The target is acylneuraminate cytidylyltransferase from Bacillota.

Target sequence: MNRIAIIPARSGSKGLPGKNIKKLNGKPLIAYTIEAAKNSNEFDEIIVSTDSQEYANISKSFGANVPFLRDNSLATDKSPTWDAVKEVLTWFQEKRNINFSTVCVLQPTSPLRDSHDIIKAFSVFKVKQAKSVVSVSEVDYNPNLTNILPDNHSLNGFISTDNEKKRRQELEEYYRLNGAIYIRRAEEILKDDPIYTEETYAYIMSKENSIDIDDYIDFLFAEVVMKYKEGSNCDK

Starting nanobody, numbered sequentially along the chain: EVKLVESGGGLVQPGGSLRLSCAASGSISDFFYMGWYRQTPGKQRDLVADILSESSKYYGDSVKGRFTISRDNTKNTVYLQMNSLKPEDTAVYYCYGINTGGLEYWGQGTQVTVSS

This is the structural model for those sequences.
Amino acid sequence: MNRIAIIPARSGSKGLPGKNIKKLNGKPLIAYTIEAAKNSNEFDEIIVSTDSQEYANISKSFGANVPFLRDNSLATDKSPTWDAVKEVLTWFQEKRNINFSTVCVLQPTSPLRDSHDIIKAFSVFKVKQAKSVVSVSEVDYNPNLTNILPDNHSLNGFISTDNEKKRRQELEEYYRLNGAIYIRRAEEILKDDPIYTEETYAYIMSKENSIDIDDYIDFLFAEVVMKYKEGSNCDK
Amino acid sequence: EVKLVESGGGLVQPGGSLRLSCAASGSISDFFYMGWYRQTPGKQRDLVADILSESSKYYGDSVKGRFTISRDNTKNTVYLQMNSLKPEDTAVYYCYGINTGGLEYWGQGTQVTVSS
Repeated sequence: MNRIAIIPARSGSKGLPGKNIKKLNGKPLIAYTIEAAKNSNEFDEIIVSTDSQEYANISKSFGANVPFLRDNSLATDKSPTWDAVKEVLTWFQEKRNINFSTVCVLQPTSPLRDSHDIIKAFSVFKVKQAKSVVSVSEVDYNPNLTNILPDNHSLNGFISTDNEKKRRQELEEYYRLNGAIYIRRAEEILKDDPIYTEETYAYIMSKENSIDIDDYIDFLFAEVVMKYKEGSNCDK
Repeated sequence: EVKLVESGGGLVQPGGSLRLSCAASGSISDFFYMGWYRQTPGKQRDLVADILSESSKYYGDSVKGRFTISRDNTKNTVYLQMNSLKPEDTAVYYCYGINTGGLEYWGQGTQVTVSS
């Protein structure tokens, strides 16, 4: 097994300042992702990529490694993401002459994605002989019941005539990328190959595990769901 | 001023053992990365071993199974236990570290000589 987990954790968050270390039910948000990676037993290295010494210290205390602070002067501005991953891969190649075959990106904003989700996503990766596996979840709303709202707020043409007559159960099921798990062959990342191809497969996650934290409301929701799951009896 | 100070080098017979130590002196400084390099005359410094944590260590092929790196996190000290030493291990051994501010540090080196 020649696999690396990379947990990107920038300190600059617009929606919830310091969110990656904000305590969720008594533990820093990022700790849930570090523990999920550790408990999966799927990885030879578990690396946090961060620009923050504080995040690095917290991450190390939960068992992740931080070989360097992410270079903000050269950072790409918008995406976590494959540039930060390349930085980590390059460090291991240059310092240890180690080339990982498989990279798993685990975003800390999915605290309920657990070790079983990671294991199952790798099972899909193996069974499909995939170049990439990306996690998805079923949406709570049907996109056919959504549209762009014009400036005059008119609903003329908002829903097609065909969809107006359908019951909710007759509409097609839709899935969204949930940001929780990205498994890719390292060569694809290094070549800047596209991620969504005929060799990319979905891992379908439960809605409960797919909570993504962007703002304070999401954070409160995650706390409630996590406590519910901890208090659940055998009826689940 | 932070300096890396090596100790434990010396002359030893083939098959013998030595333990190198490297400690940060001066102000307290945390290190992300610490390791040992070695250099023979006329050659570049080669990585011998390094450590991020007990869960992430690296050894060069020529020393794997004979050398063990360890770290005392409370003292910013790294150790290299060198067993089953060979004449080919003769070199100057340098401690190397990258602190949490991204600054690189090299020790002054300690001579290890393996000779009958």

All structures here are predictions, and every binding outcome was computed from them rather than measured.

## Step 1: F31Y/F32I

In the binder's CDR1, F31 grazed target K60, while F32 lay against target Q53, A56 and the V66–L69 loop. Computed binding went down sharply, and the starting design remained the running best. The variant could not be placed reliably. Isoleucine may have covered the patch less well than the ring, though the two changes were not separated.

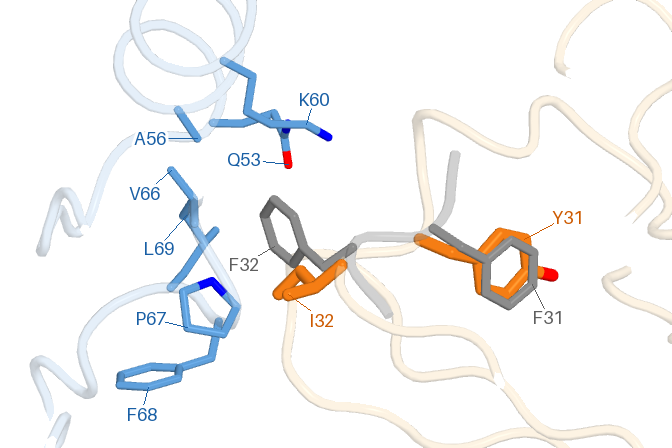
F31Y/F32I laid onto the earlier pose near target K60 and V66–L69, with old side chains gray, new ones orange and target residues blue. In every panel, a dashed line is a polar contact in that particular model; some don't hold up in repeat predictions, and the text doesn't count them.

## Step 2: F32W/Y58S

Binder F32 rested on the target's V66–L69 loop, and Y58 in CDR2 on target R96 and I98. The calculation strongly disfavored the pair, which was dropped. No dependable pose emerged, so crowding by tryptophan and lost contact at position 58 were both possible causes.

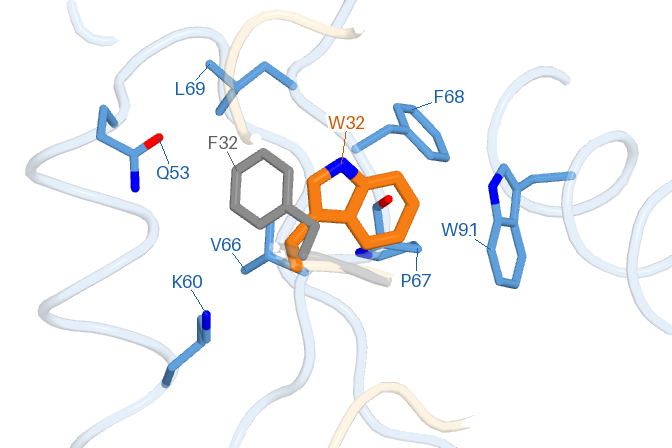
F32W laid onto the earlier pose beside target Q53, V66–L69 and W91.

## Step 3: S53D/S56G/E104L

In CDR2, S53 hydrogen-bonded to target N65, and S56 to target E45 and R96. E104 in CDR3 brushed target K95. The changes were predicted to impair binding severely and were not kept. The binder's position became uncertain, perhaps because both serine hydroxyls were gone and an acid had been added near target E45.

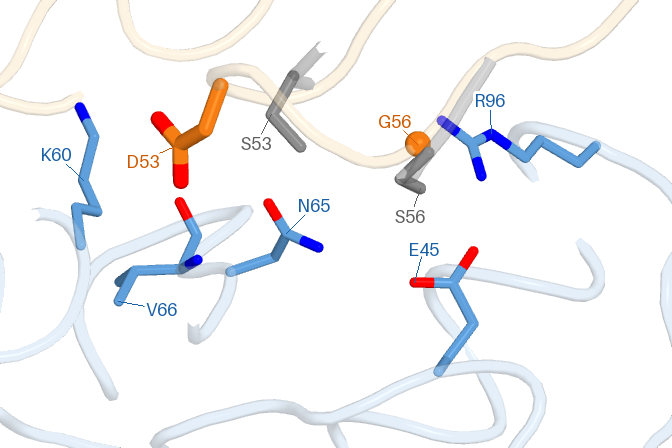
S53D and S56G laid onto the earlier pose near target E45, N65 and R96.

## Step 4: Y58N/G102R

Binder Y58 leaned on target R96 and I98, whereas G102 in CDR3 had no consistent partner. The modelled interaction got much stronger, making this the running best.

N58 kept contact with R96. R102 lay against target F68, hydrogen-bonded to the L69 backbone and formed a salt bridge with E87, while binder T100 gained contact with L69. Arginine's length and charge plausibly suited this mix of aromatic surface and acid, but the smaller residue at 58 may also have helped.

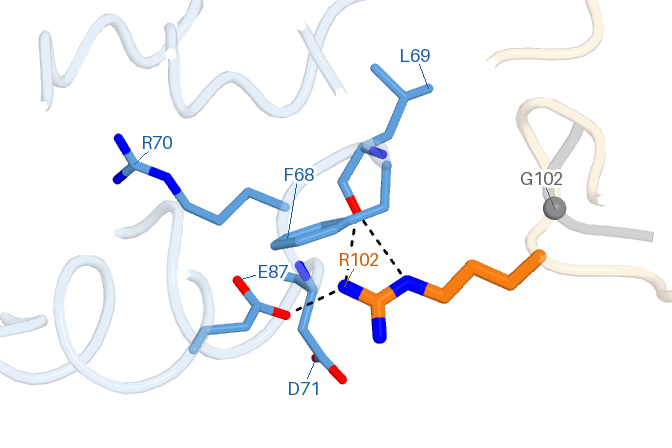
G102R beside target F68, L69 and E87.

## Step 5: T100A/R102P

In CDR3, T100 hydrogen-bonded to target Q53 and touched L69, and R102 engaged target F68, L69 and E87. Computed binding fell steeply, so the step 4 design stood. A100 only skimmed Q53, P102 made no lasting contact, and binder S55 lost its hydrogen bond to target N65. Stripping two polar anchors from one loop was the likely cause.

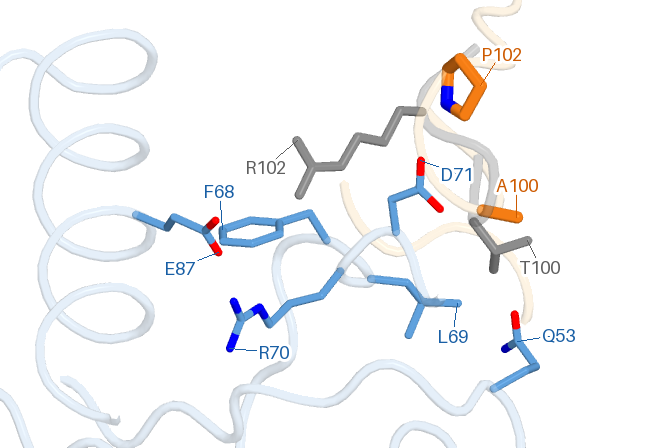
T100A/R102P near target Q53, L69 and E87.

## Step 6: Y33F/T100S

Y33 in CDR1 sat against target W91, and T100 contacted target Q53 and L69. This pair was favored by the calculation and carried forward.

F33 touched both W91 and R96. S100 gave up Q53 but formed a backbone-to-backbone hydrogen bond with L69. Binder I98 gained contact with target K95, and R102 with the side of E87. Hydrogen bonds from binder Y96 to K95 and from R102 to L69 were lost. Trimming a hydroxyl and a methyl may have let the loops settle closer.

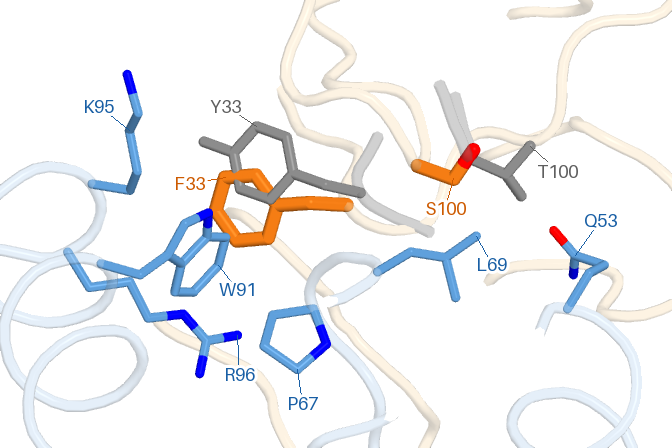
Y33F and T100S with target Q53, L69, W91 and R96.

## Step 7: S56D/E104Q

Binder S56 hydrogen-bonded to target E45 and R96, and E104 now formed a salt bridge with target K95. The modelled interaction got far weaker, and both changes were discarded. The binder moved to a different pose, with D56 at target S115 and H116 and Q104 at S123 and V127. Repulsion from E45 and loss of the salt bridge could each have undermined the original pose.

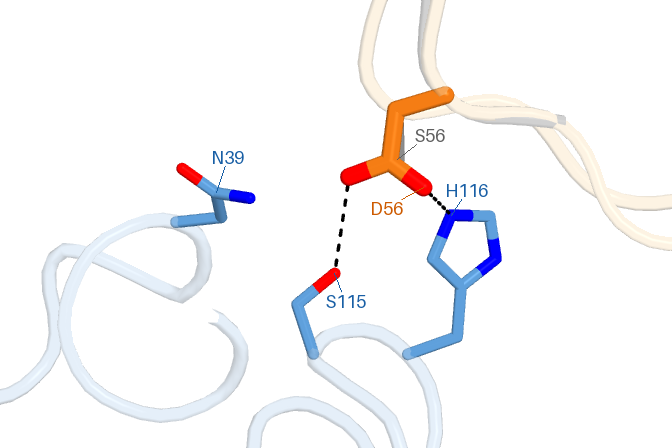
S56D near target N39, S115 and H116, with the old binder laid onto the new pose.

## Step 8: N58Y/S100T

These changes restored two starting residues. N58 had touched target R96, and S100 had paired with the target L69 backbone. Predicted binding dropped heavily, leaving step 6 as the running best.

Y58 still met R96, but T100 traded the L69 bond for contact with Q53. Binder F33 lost R96, and R102 fitted less closely against E87. The bulkier pair may have shifted the binder on the surface, with neither change singled out.

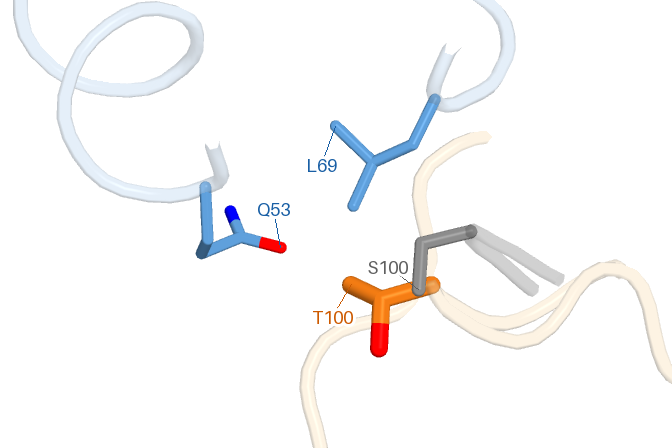
S100T between target Q53 and L69.

## Step 9: D30N/F32N/I98Y

In CDR1, D30 hydrogen-bonded to target Q53, and F32 covered target Q53, K60 and V66–L69. Binder I98 in CDR3 touched target K95. Computed binding went up, and all three changes entered the running best.

N30 had no regular contact. N32 hydrogen-bonded to K60 and the V66 backbone while staying against V66 and P67. Y98 lay along W91 and K95 and hydrogen-bonded to W91. Binder S100 gained a bond to Q53, and R102 recovered its bond to L69 while losing some contact with E87. The new hydrogen bonds and the tyrosine ring probably outweighed the lost phenylalanine surface.

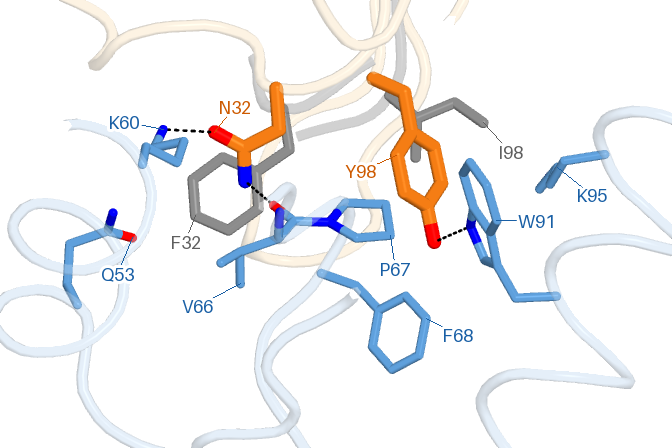
F32N and I98Y with target K60, V66, P67, W91 and K95.

## Step 10: N99S/E104D

In CDR3, N99 grazed target P67, and E104 paired with target K95. Computed binding was essentially unchanged, and the running best was retained. S99 remained marginal and D104 kept the salt bridge, suggesting that the flexible lysine could reach either acid.

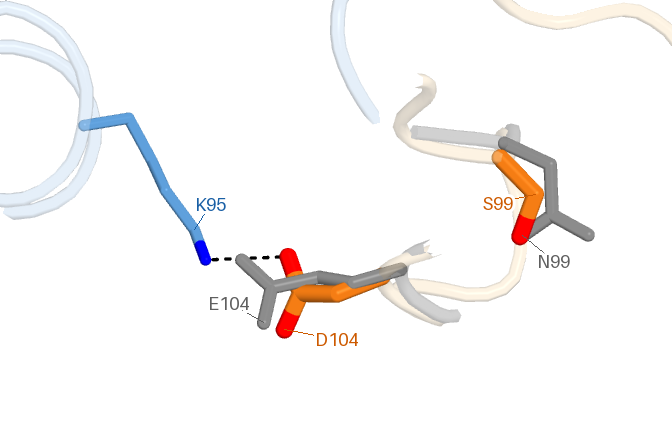
The N99S/E104D variant at target K95.

## Step 11: L52R/S56A

L52 in CDR2 nestled among target N65, P67, W91, F92 and R96, and S56 bonded to target E45 and R96. Strongly disfavored by the calculation, the pair was set aside. The prediction settled on no trustworthy arrangement. Arginine would put a positive charge in a largely hydrophobic hollow beside R96, and alanine would lose the serine's side-chain bonds.

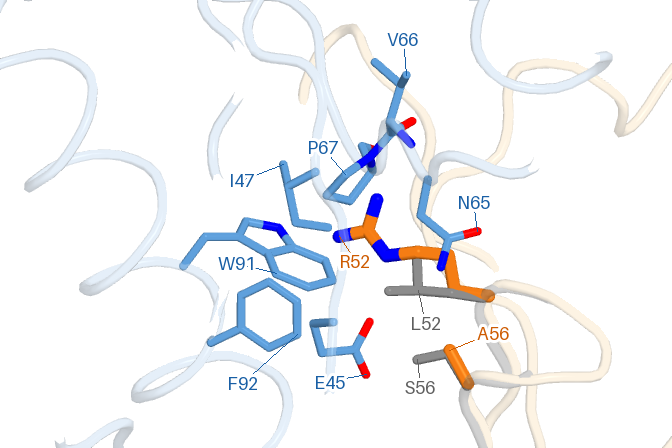
L52R/S56A laid onto the earlier pose near target E45, P67, W91 and F92.

## Step 12: L52I/Y96W

Binder L52 filled the hollow by target P67, W91 and F92, while binder Y96, at the base of CDR3, lightly touched target K95. The modelled interaction weakened greatly, and neither change was kept. I52 met the same residues as leucine, and W96 had no persistent contact. The contacts did not explain so large a loss.

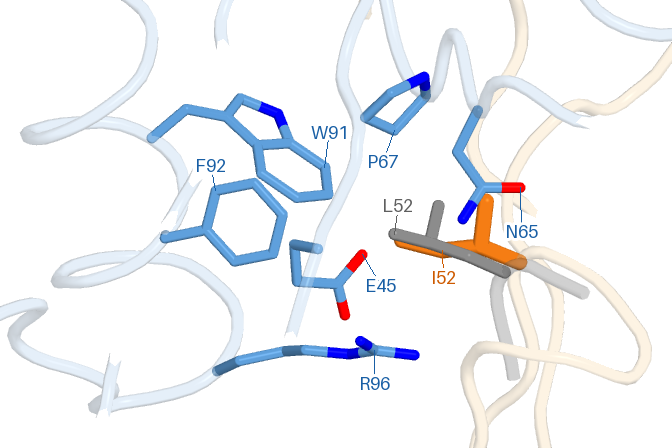
L52I among target N65, P67, W91, F92 and R96.

## Step 13: F33L/D50T/S56I

All three original residues contacted target R96: F33 lay against it and W91, D50 in CDR2 formed a salt bridge, and S56 hydrogen-bonded to it and E45. Computed binding plunged, so the step 9 design stayed. No reliable complex was predicted, plausibly because R96 lost two polar partners at once.

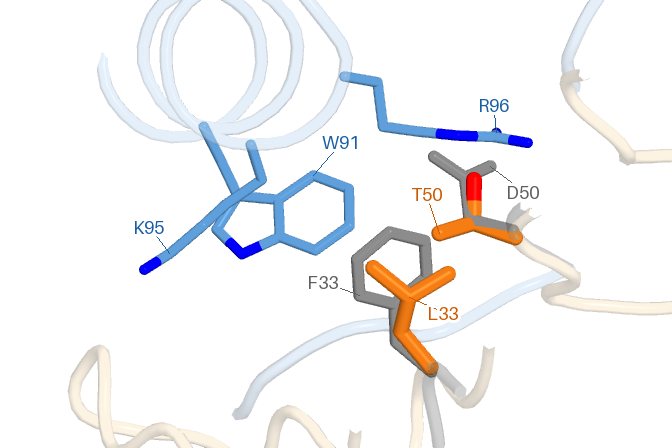
F33L and D50T laid onto the earlier pose beside target W91, K95 and R96.

## Step 14: L52W/K57Q

Binder L52 occupied the hollow next to target W91, and K57 in CDR2 just reached target R96. The pair was predicted to impair binding greatly and was dropped. The binder relocated, putting W52 against target H116, I119 and K120 and leaving Q57 without a stable partner. Tryptophan may have been too large for the original site.

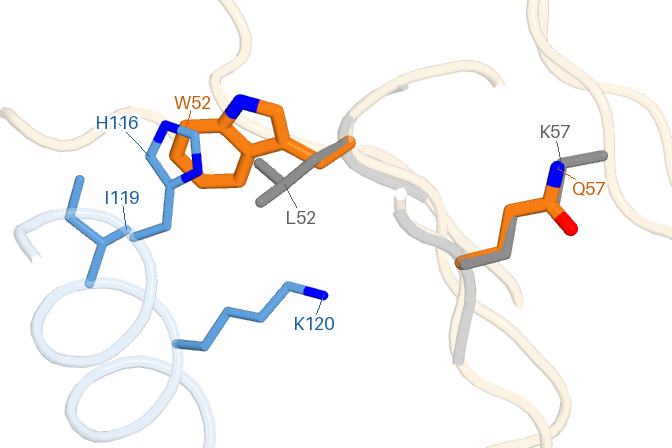
L52W/K57Q near target H116, I119 and K120, with the old binder laid onto the new pose.

## Step 15: F33L/S100T

Binder F33 rested on target W91 and R96, and S100 bonded to target Q53 and the L69 backbone. The calculation rated the variant about level with the running best, which was kept.

L33 held the same partners, and T100 preserved both hydrogen bonds while adding contact with F68. Binder N58 gained target I98, and L52 lost W91. This tolerance hinted that the other changes drove the losses in steps 8 and 13, although the surrounding residues differed.

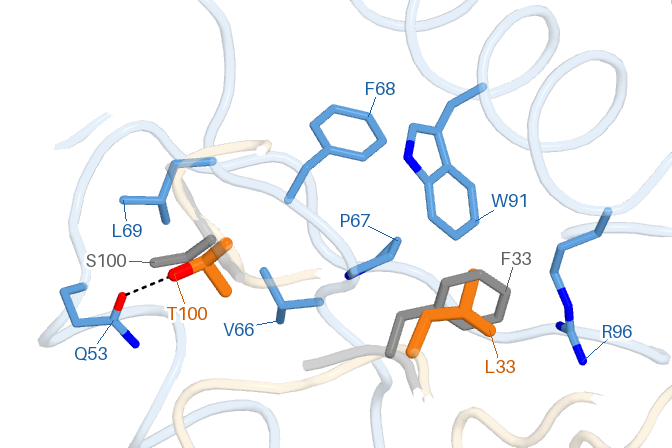
F33L and S100T with target Q53, F68, L69, W91 and R96.

## Step 16: L52F/Y96I

Binder L52 sat among target N65, P67, W91, F92 and R96, and binder Y96 skimmed target K95. Modelled binding became much weaker, and the variant was not carried forward. F52 kept leucine's partners, I96 had none, and binder R102 lost its bond to the target L69 backbone. As in step 12, the cause could have been a poorer fit at 52 or loss of support for CDR3 from Y96.

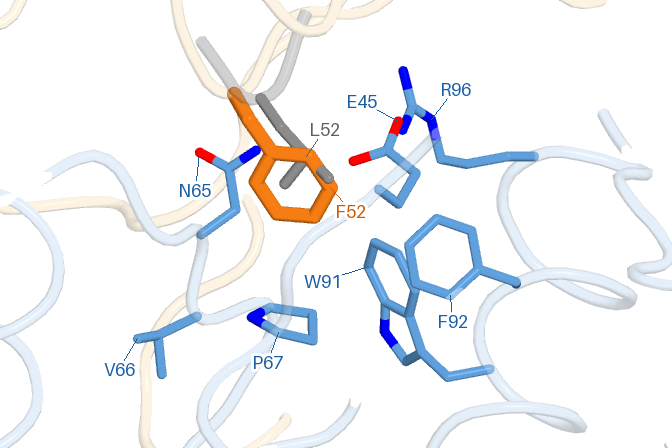
L52F among target N65, P67, W91, F92 and R96.

## Step 17: N32F/F33W/L52N

Binder N32 hydrogen-bonded to target K60 and V66, while F33 and L52 both lay against target W91 and R96. Computed binding went down by a wide margin, and the changes were discarded. The pose could not be established. Phenylalanine at 32 had been accommodated earlier, so a bulky W33 or a polar N52 seemed the likelier cause.

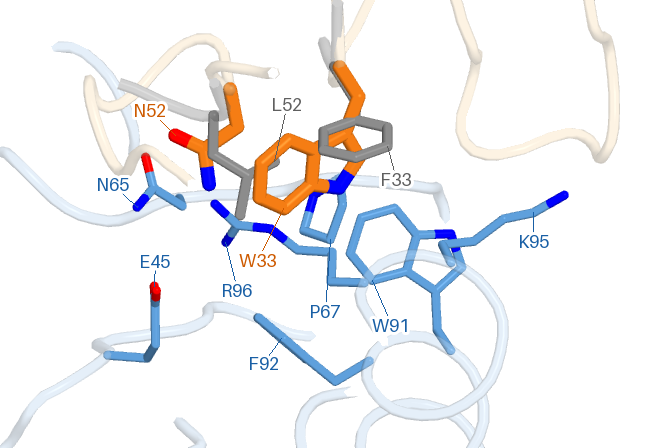
F33W and L52N laid onto the earlier pose near target P67, W91, F92 and R96.

## What the predictions favor

The best design overall came from step 9 and carried D30N/F32N/Y33F/Y58N/I98Y/T100S/G102R. Its interface was predicted with confidence, and its computed binding was far stronger than the start's.

Final sequence: EVKLVESGGGLVQPGGSLRLSCAASGSISNFNFMGWYRQTPGKQRDLVADILSESSKNYGDSVKGRFTISRDNTKNTVYLQMNSLKPEDTAVYYCYGYNSGRLEYWGQGTQVTVSS

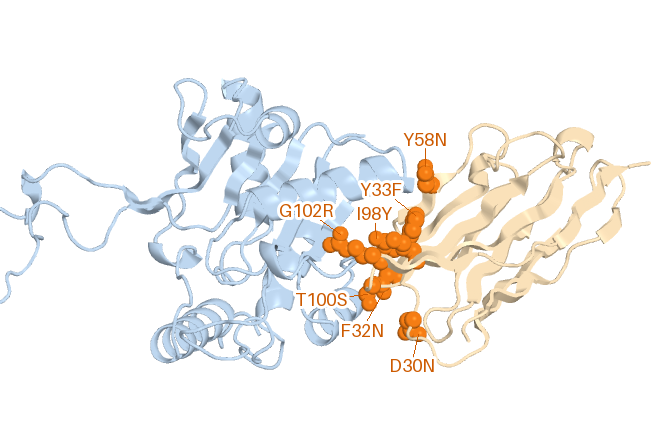
The final complex, with the target pale blue, the binder pale orange and side chains that differ from the start as orange spheres.

The predictions favor a hydrophobic center on target P67, W91 and F92, covered by leucine at binder position 52, phenylalanine or leucine at 33, and tyrosine at 98. Around it they favor polar partners. Target R96 takes an acid at 50, serine at 56 (which also bonds to E45) and asparagine at 58, which reached its backbone in the final model. Target N65 takes serine at 53, and K60 and the V66 backbone take asparagine at 32. In CDR3, serine or threonine at 100 serves target Q53 and L69, arginine at 102 spans F68, L69 and E87, and either acid at 104 pairs with K95.

The calculations argue against replacing binder L52, S56 or Y96, removing the charges at 50, 102 or 104, or putting tryptophan at 32 or 33. Every step combined changes, so these preferences are inferences from groups of changes.